# Tuning a minibinder against a DRTGG domain

The target is a DRTGG domain-containing protein from Eubacteriales, and the surface our binder covers is mostly helical. It mixes exposed leucine, methionine and tryptophan side chains with serines, glutamines and arginines. The binder, 80 residues long, lays its first and third helices across this patch.

Target sequence: MTNLELEGLGFVPAGPVPEHEVTGGFCCDLLSWAMSRCTEGKVWFTVMGNINTVAVASLADAAAVVLCQEATWMPDALERAAQQGVALFTTDLPAYEAALVLARRLGQL

Starting binder: QSIEEQFAAAIVVVVREHLEFLKSPEAEYYPAKELREILETLEKYAKKYEDFMTEEQKKEVEEMLERAKKIIEEMEAAEQ

Predicted complex (target, then binder):
């Protein structure tokens, strides 16, 4: 599957979605852990909606970042994501529930 | 600001976050091995993008990485 399918799962695009293959999900709310553990093609579920989240996702080659719990992306994060080719989404779901939606689609449940 | 300079700035923030975590009382409740692996990743990125850092950023990052390394070394010694 690709990150183009994430909207069909109920995740709302927050800007352009540059196509990327999805290898799995990742949940983390610490940048240092994510920089080390979020690997290529992960959909990253987090509540950190700032420019540093975007840079970490770009460096890690994440497939997307999904901002959970009705949080909104900071305007400068949206601009950086467009510049760096990072797909950003939002959801009103908590991270665990959002990750389960993806895991079910990936056949990991 | 170039993409590489943006990455360099984020690396400074992430290194600072990890050092502050290591300085906290909570760090002792994590395996030093896990904290070391994170530090090694941060060191790799800092080296890769060091030419895109200001002299001030480079000095700060080098100092923070050295402090983090010493904390982890103490934790590793204590686990023995």
């Amino acid at each position: 599957m690709t990150n183009l399918e994430l909207e069909g799962l109920g995740f709302v695009p927050a800007g352009p979605v540059p196509e990327h293959e999805v290898t799995g999900g990742f949940c983390c709310d610490l940048l240092s852990w994510a920089m080390s553990r979020c690997t290529e093609g992960k959909v990253w579920f987090t509540v950190m909606g700032n420019i540093n989240t975007v840079a970490v996702a770009s460096l890690a080659d994440a497939a997307a970042v999904v901002l959970c719990q009705e949080a909104t992306w900071m305007p400068d994060a949206l601009e950086r994501a467009a510049q760096q080719g990072v797909a950003l989404f939002t959801t009103d779901l908590p991270a665990y529930e959002a990750a389960l939606v993806l895991a079910r689609r990936l056949g990991q449940l | 600001q170039s993409i590489e300079e943006q990455f360099a700035a984020a690396i400074v923030v992430v290194v600072r976050e990890h050092l502050e975590f290591l300085k906290s009382p909570e760090a002792e409740y994590y395996p030093a091995k896990e904290l070391r692996e994170i530090l090694e990743t941060l060191e790799k990125y800092a080296k890769k993008y060091e030419d895109f850092m200001t002299e001030e950023q480079k000095k700060e990052v080098e100092e923070m990485l050295e402090r983090a390394k010493k904390i982890i070394e103490e934790m590793e010694a204590a686990e023995q």

All structures and binding effects described here are computed, not measured. In each round, a script mutates the best design so far, the template, and the variant is compared with it.

## Round 1: Gln6Leu/Glu17Lys

With Gln6Leu/Glu17Lys, the design ranks far worse. Both original side chains, on the binder's first helix, make hydrogen bonds: Gln6 to the target's Gln83 and Gln84, and Glu17 to the backbone of target Leu31 and Ser32, plus the Ser32 side chain.

Leucine still leans against target Arg80 but cannot form these bonds, and Lys17 finds no lasting partner. Backbone NH groups suit a carboxylate far better than lysine, though either loss could explain the drop.

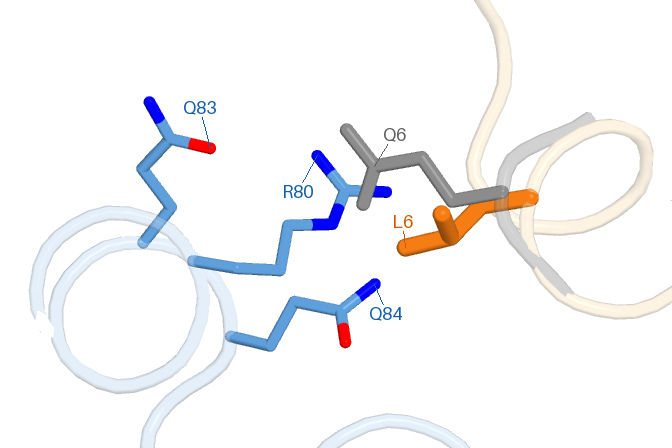
Gln6Leu beside target Arg80, Gln83 and Gln84, with the old side chain gray, the new one orange and target residues blue. Only one of the repeated predictions is pictured each time, with dashes for its possible hydrogen bonds; the text counts only contacts that most of the models share.

## Round 2: Ala10Arg/Leu42Met

Ala10Arg/Leu42Met is predicted to weaken binding sharply. On the first helix, Ala10 only grazes target Asn52 and Ala55. Arginine reaches both, along with Ile51, and hydrogen-bonds to Asn52, but it brings a positive charge close to target Arg80. On the third helix, residue 42 trades target Met35 for Ser32.

Binder Glu17 also loses part of its hold. Charge repulsion and disturbed packing may outweigh the new contacts.

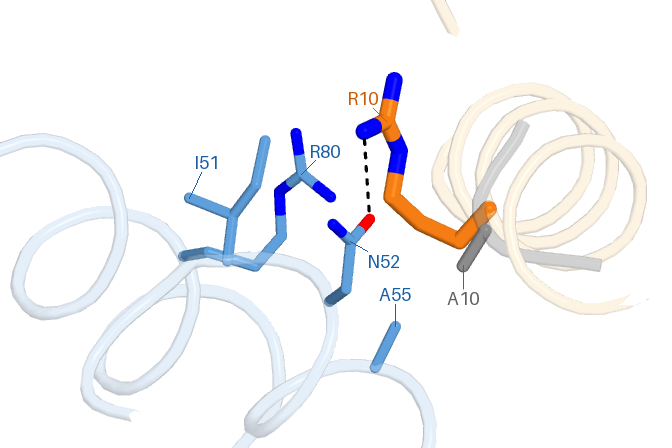
Ala10Arg with target Ile51, Asn52, Ala55 and Arg80.

## Round 3: Val14Thr/Tyr45Phe

The modelled interaction gets stronger with Val14Thr/Tyr45Phe, which becomes the template. Threonine has nearly valine's shape and nestles against the same target residues, Leu31, Ser32 and Met35. On the third helix, Phe45 keeps tyrosine's contacts with target Met35 and Leu59 while giving up a hydrogen bond to the Leu59 backbone.

Binder Phe7 gains contact with target Ala55, but the contacts do not reveal which mutation helps.

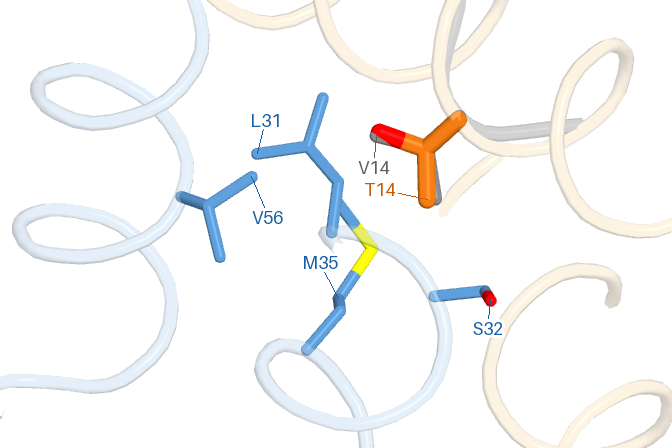
Val14Thr among target Leu31, Ser32, Met35 and Val56.

## Round 4: Gln6Glu/Ile11Val

Gln6Glu/Ile11Val ranks far below the template. Glu6 forms a salt bridge with target Arg80 and keeps the hydrogen bond to Gln84, but loses the one to Gln83. Further along the first helix, Ile11 rests against target Leu59, whereas the shorter valine only brushes Met35.

Binder Gln1 and Phe7 lose contacts too. The salt bridge apparently cannot make up for the combined losses.

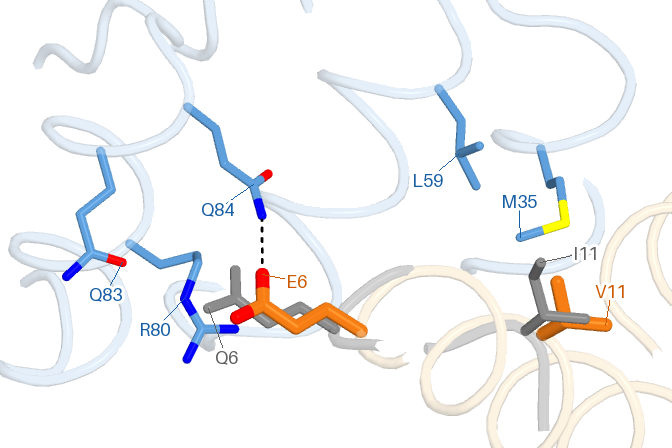
Gln6Glu/Ile11Val with target Met35, Leu59, Arg80, Gln83 and Gln84.

## Round 5: Glu34Asp/Ile38Val

Glu34Asp/Ile38Val ranks better and is carried forward. Both mutations shorten side chains on the third helix without changing their chemistry. Asp34 preserves the salt bridge to target Arg37, and Val38 adds target Ser36 to its contacts with Ser32 and Trp33.

Smaller residues may let this helix settle more snugly. That remains a guess, especially since binder Phe21 and Leu35 loosen their contact with target Trp33.

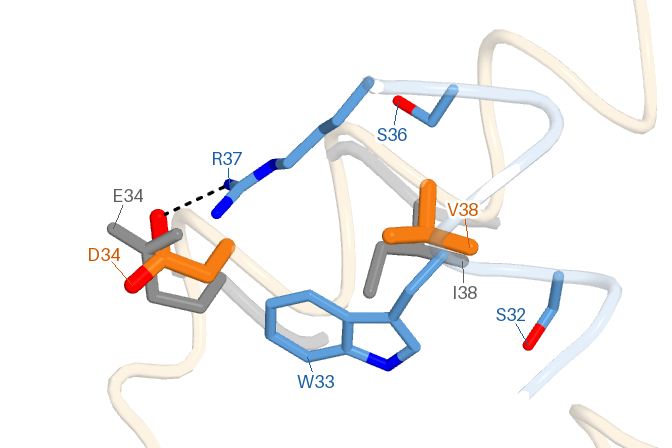
Glu34Asp/Ile38Val facing target Ser32, Trp33, Ser36 and Arg37.

## Round 6: Asp34Leu/Thr41Tyr

The ranking gets much worse with Asp34Leu/Thr41Tyr, and the binder can no longer be placed reliably. In the template, Asp34 pairs with target Arg37, while Thr41 touches target Met35 and hydrogen-bonds to Ser36. Leucine removes the charge and tyrosine may crowd a tight spot, but without a trustworthy structure both explanations are tentative.

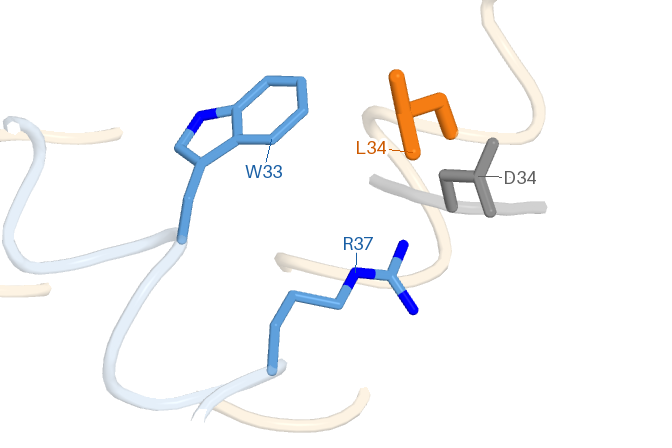
Asp34Leu near target Trp33 and Arg37.

## Round 7: His18Ser/Thr41Trp

His18Ser/Thr41Trp also ranks far worse, with an uncertain binding position. Serine may be too short to reproduce the contact that His18, on the first helix, makes with target Ser32. Tryptophan puts another large ring where Thr41 meets target Met35 and Ser36. Together with round 6, this suggests limited room there, although neither round isolates position 41.

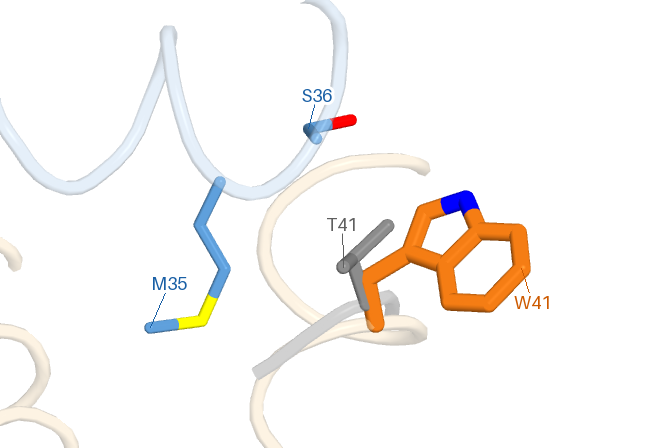
Thr41Trp beside target Met35 and Ser36, with the variant laid onto the earlier design's pose.

## Round 8: Ile11Thr/Tyr49Phe

A large weakening of binding is predicted for Ile11Thr/Tyr49Phe. Both original residues touch target Leu59. Phe49, on the third helix, still does, but the smaller, more polar Thr11 loses that contact and only skims target Met35. Contacts around target Arg80, Gln83 and Gln84 also reshuffle.

The echo of round 4 points toward position 11, though tyrosine's missing hydroxyl could contribute.

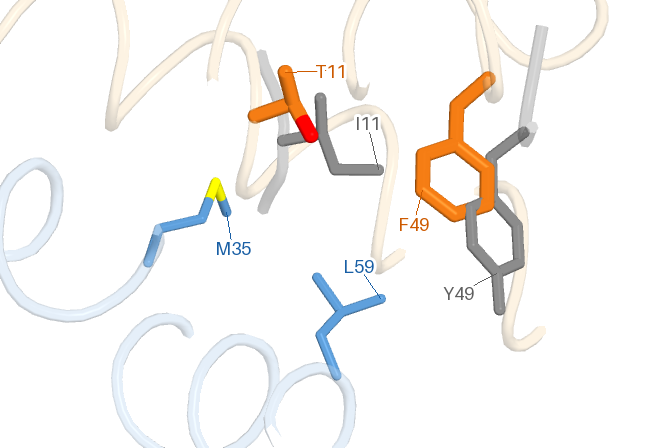
Ile11Thr/Tyr49Phe around target Met35 and Leu59.

## Round 9: Thr14Asn/Asp34Ala

Thr14Asn/Asp34Ala ranks much worse, and the prediction settles on no dependable arrangement. Asparagine lacks the compact branched shape with which both valine and threonine fit against target Leu31, Ser32 and Met35. Alanine cannot form a salt bridge with target Arg37. Either change might unseat the binder.

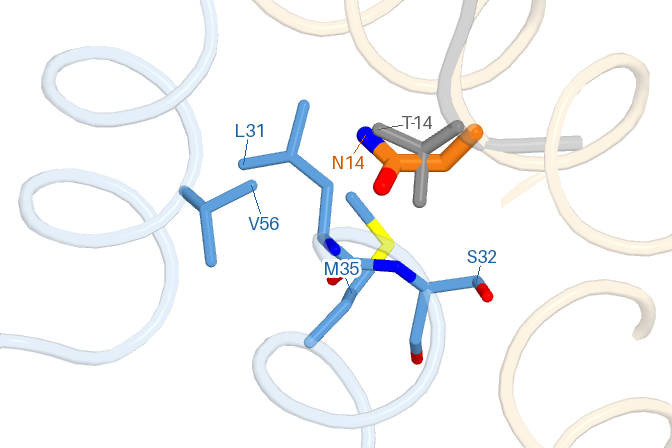
Thr14Asn with target Leu31, Ser32, Met35 and Val56.

## Round 10: Phe7Asp/Thr14Val

The modelled interaction becomes far weaker with Phe7Asp/Thr14Val. On the first helix, Phe7 spreads across target Ala55, Ser58, Leu59 and Gln84. Aspartate still touches Leu59 and gains a salt bridge to Arg80 and a hydrogen bond to Gln84, but it leaves Ala55 and Ser58. Binder Gln1 and Gln6 lose their hydrogen bonds to the target.

Val14 restores the starting residue with the same contacts, so putting a charge on this largely nonpolar patch is the likelier cause.

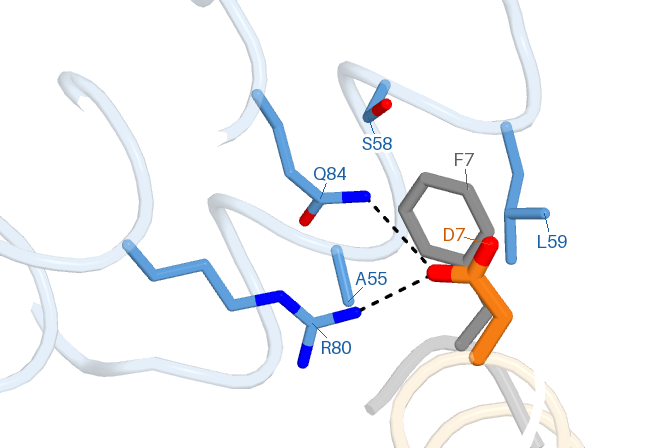
Phe7Asp against target Ala55, Ser58, Leu59, Arg80 and Gln84.

## Round 11: Glu17Ile/Glu37Trp

Glu17Ile/Glu37Trp drops far down the ranking and leaves the binder's placement in doubt. Isoleucine cannot accept the hydrogen bonds that Glu17 receives from target Leu31 and Ser32. On the third helix, tryptophan cannot replace the salt bridge from binder Glu37 to target Arg37. Losing these polar anchors plausibly explains the result, though their shares are unknown.

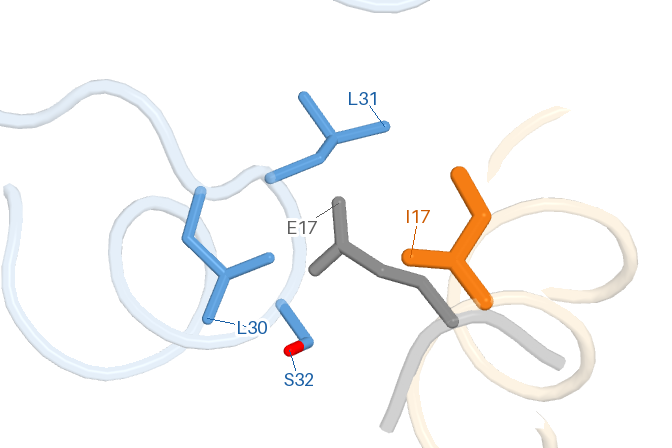
Glu17Ile next to target Leu30, Leu31 and Ser32.

## Round 12: Tyr30Pro/Leu35Asn

Tyr30Pro/Leu35Asn is predicted to strengthen binding and becomes the new template. In the loop before the third helix, Pro30 lies against target Trp33 as tyrosine does. Residue 35, within that helix, hardly meets Trp33 either way. Binder Phe21 gains contact with target Leu30.

Proline often stacks well on aromatic rings and may stiffen the loop, but the contacts alone do not explain the gain.

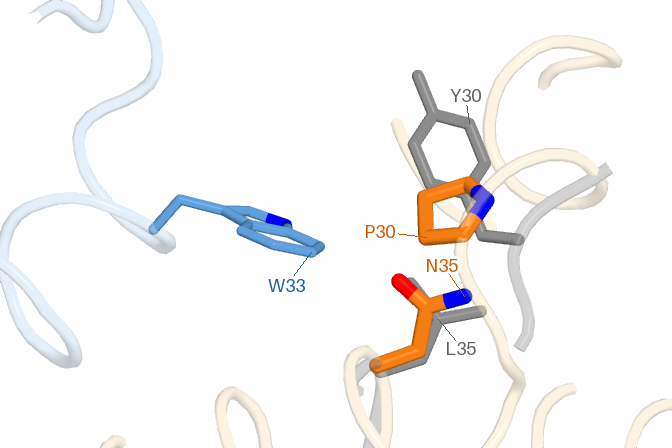
Tyr30Pro/Leu35Asn beside target Trp33.

## Round 13: Phe7Leu/Glu55Pro

Phe7Leu/Glu55Pro leaves the ranking about where it is, so the template stays. Leu7 keeps target Ala55 and Leu59 while letting go of Ser58 and Gln84. Binder position 55, on the fourth helix, makes no regular contact with the target in either form.

Compared with aspartate in round 10, this suggests that position 7 needs nonpolar bulk more than an aromatic ring.

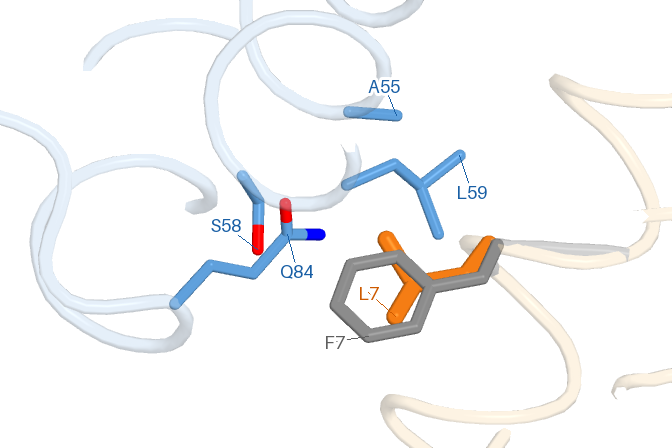
Phe7Leu with target Ala55, Ser58, Leu59 and Gln84.

## Round 14: Glu63Ser/Arg67Ala

Predicted binding is essentially unchanged by Glu63Ser/Arg67Ala, and the pair is not kept. Both positions lie on the fourth helix, away from the target before and after, which probably explains why removing their charges matters so little.

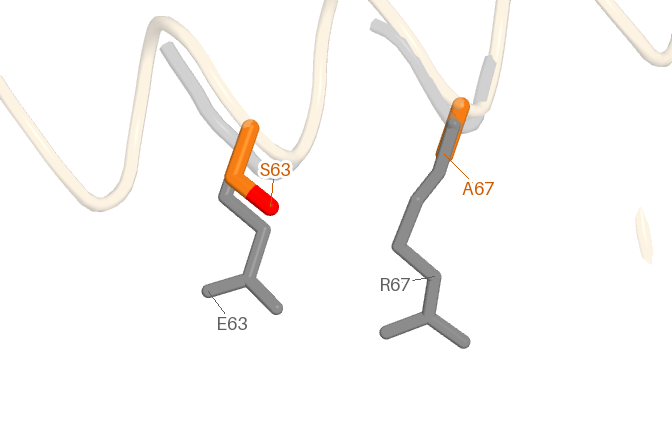
Glu63Ser/Arg67Ala, with no target residue close enough to be drawn.

## Round 15: Ile3Met/Phe21Trp

Ile3Met/Phe21Trp ranks roughly level with the template and is left behind. At the start of the first helix, Met3 reaches target Gln84, which isoleucine only grazes. Further along, Trp21 keeps target Leu30 but loses Trp33. Binder His18 gains a hydrogen bond to target Ser32, while binder Gln6 loses its bond to target Gln83. These gains and losses may simply cancel.

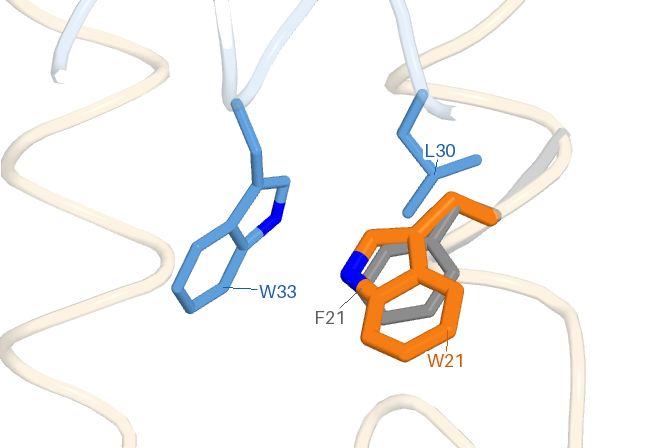
Phe21Trp near target Leu30 and Trp33.

## Round 16: Ile11Val/Asp34Asn

With Ile11Val/Asp34Asn, the modelled interaction gets much weaker. Val11 nearly loses touch with target Leu59. Asn34 stays against target Trp33 but, being neutral, gives up the salt bridge to Arg37. Both changes repeat losses seen in earlier low-ranking variants, and either could be responsible.

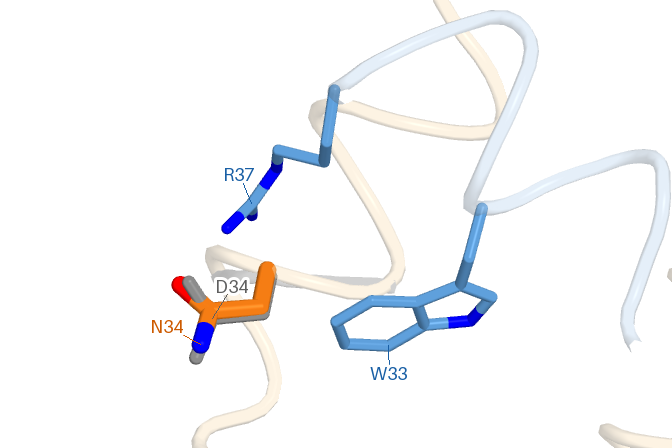
Asp34Asn with target Trp33 and Arg37.

## What this target wants

The best design is the template from round 12, carrying Val14Thr/Tyr30Pro/Glu34Asp/Leu35Asn/Ile38Val/Tyr45Phe. It ranks far better than the start, and its interface is confidently predicted.

Final binder: QSIEEQFAAAIVVTVREHLEFLKSPEAEYPPAKDNREVLETLEKFAKKYEDFMTEEQKKEVEEMLERAKKIIEEMEAAEQ

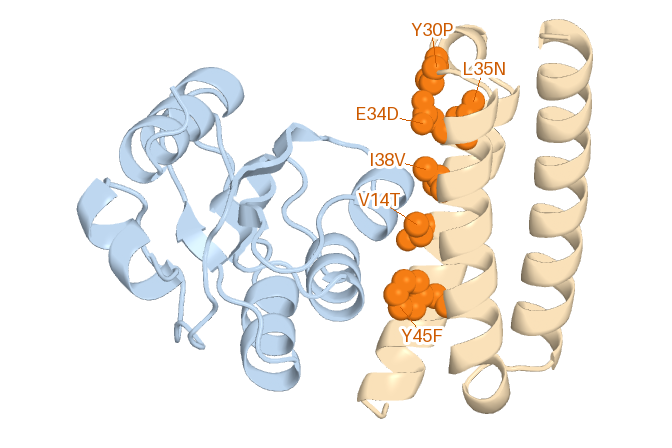
The final complex, with the target pale blue, the binder pale orange and side chains that differ from the start as orange spheres.

Because mutations come in pairs, preferences at single positions are inferences. Around target Leu59, the predictions favor nonpolar coverage from the binder: phenylalanine or leucine at 7, isoleucine at 11, and aromatic rings at 45 and 49. Along the target stretch from Leu31 to Ser36, they favor compact branched residues, namely binder Thr14, Val38 and Thr41, with His18 alongside and Phe21 and Pro30 meeting target Trp33.

The favored polar anchors are binder Gln6 for target Gln83 and Gln84, binder Glu17 for the backbone of target Leu31 and Ser32, and acids at binder positions 34 and 37 for target Arg37.

The predictions argue against removing those acids, shortening Ile11, putting a charge at 7 or a large ring at 41, and placing arginine at 10, close to target Arg80. No variant that adds a salt bridge to Arg80 ranks better, so preserving the existing fit looks like the better bet.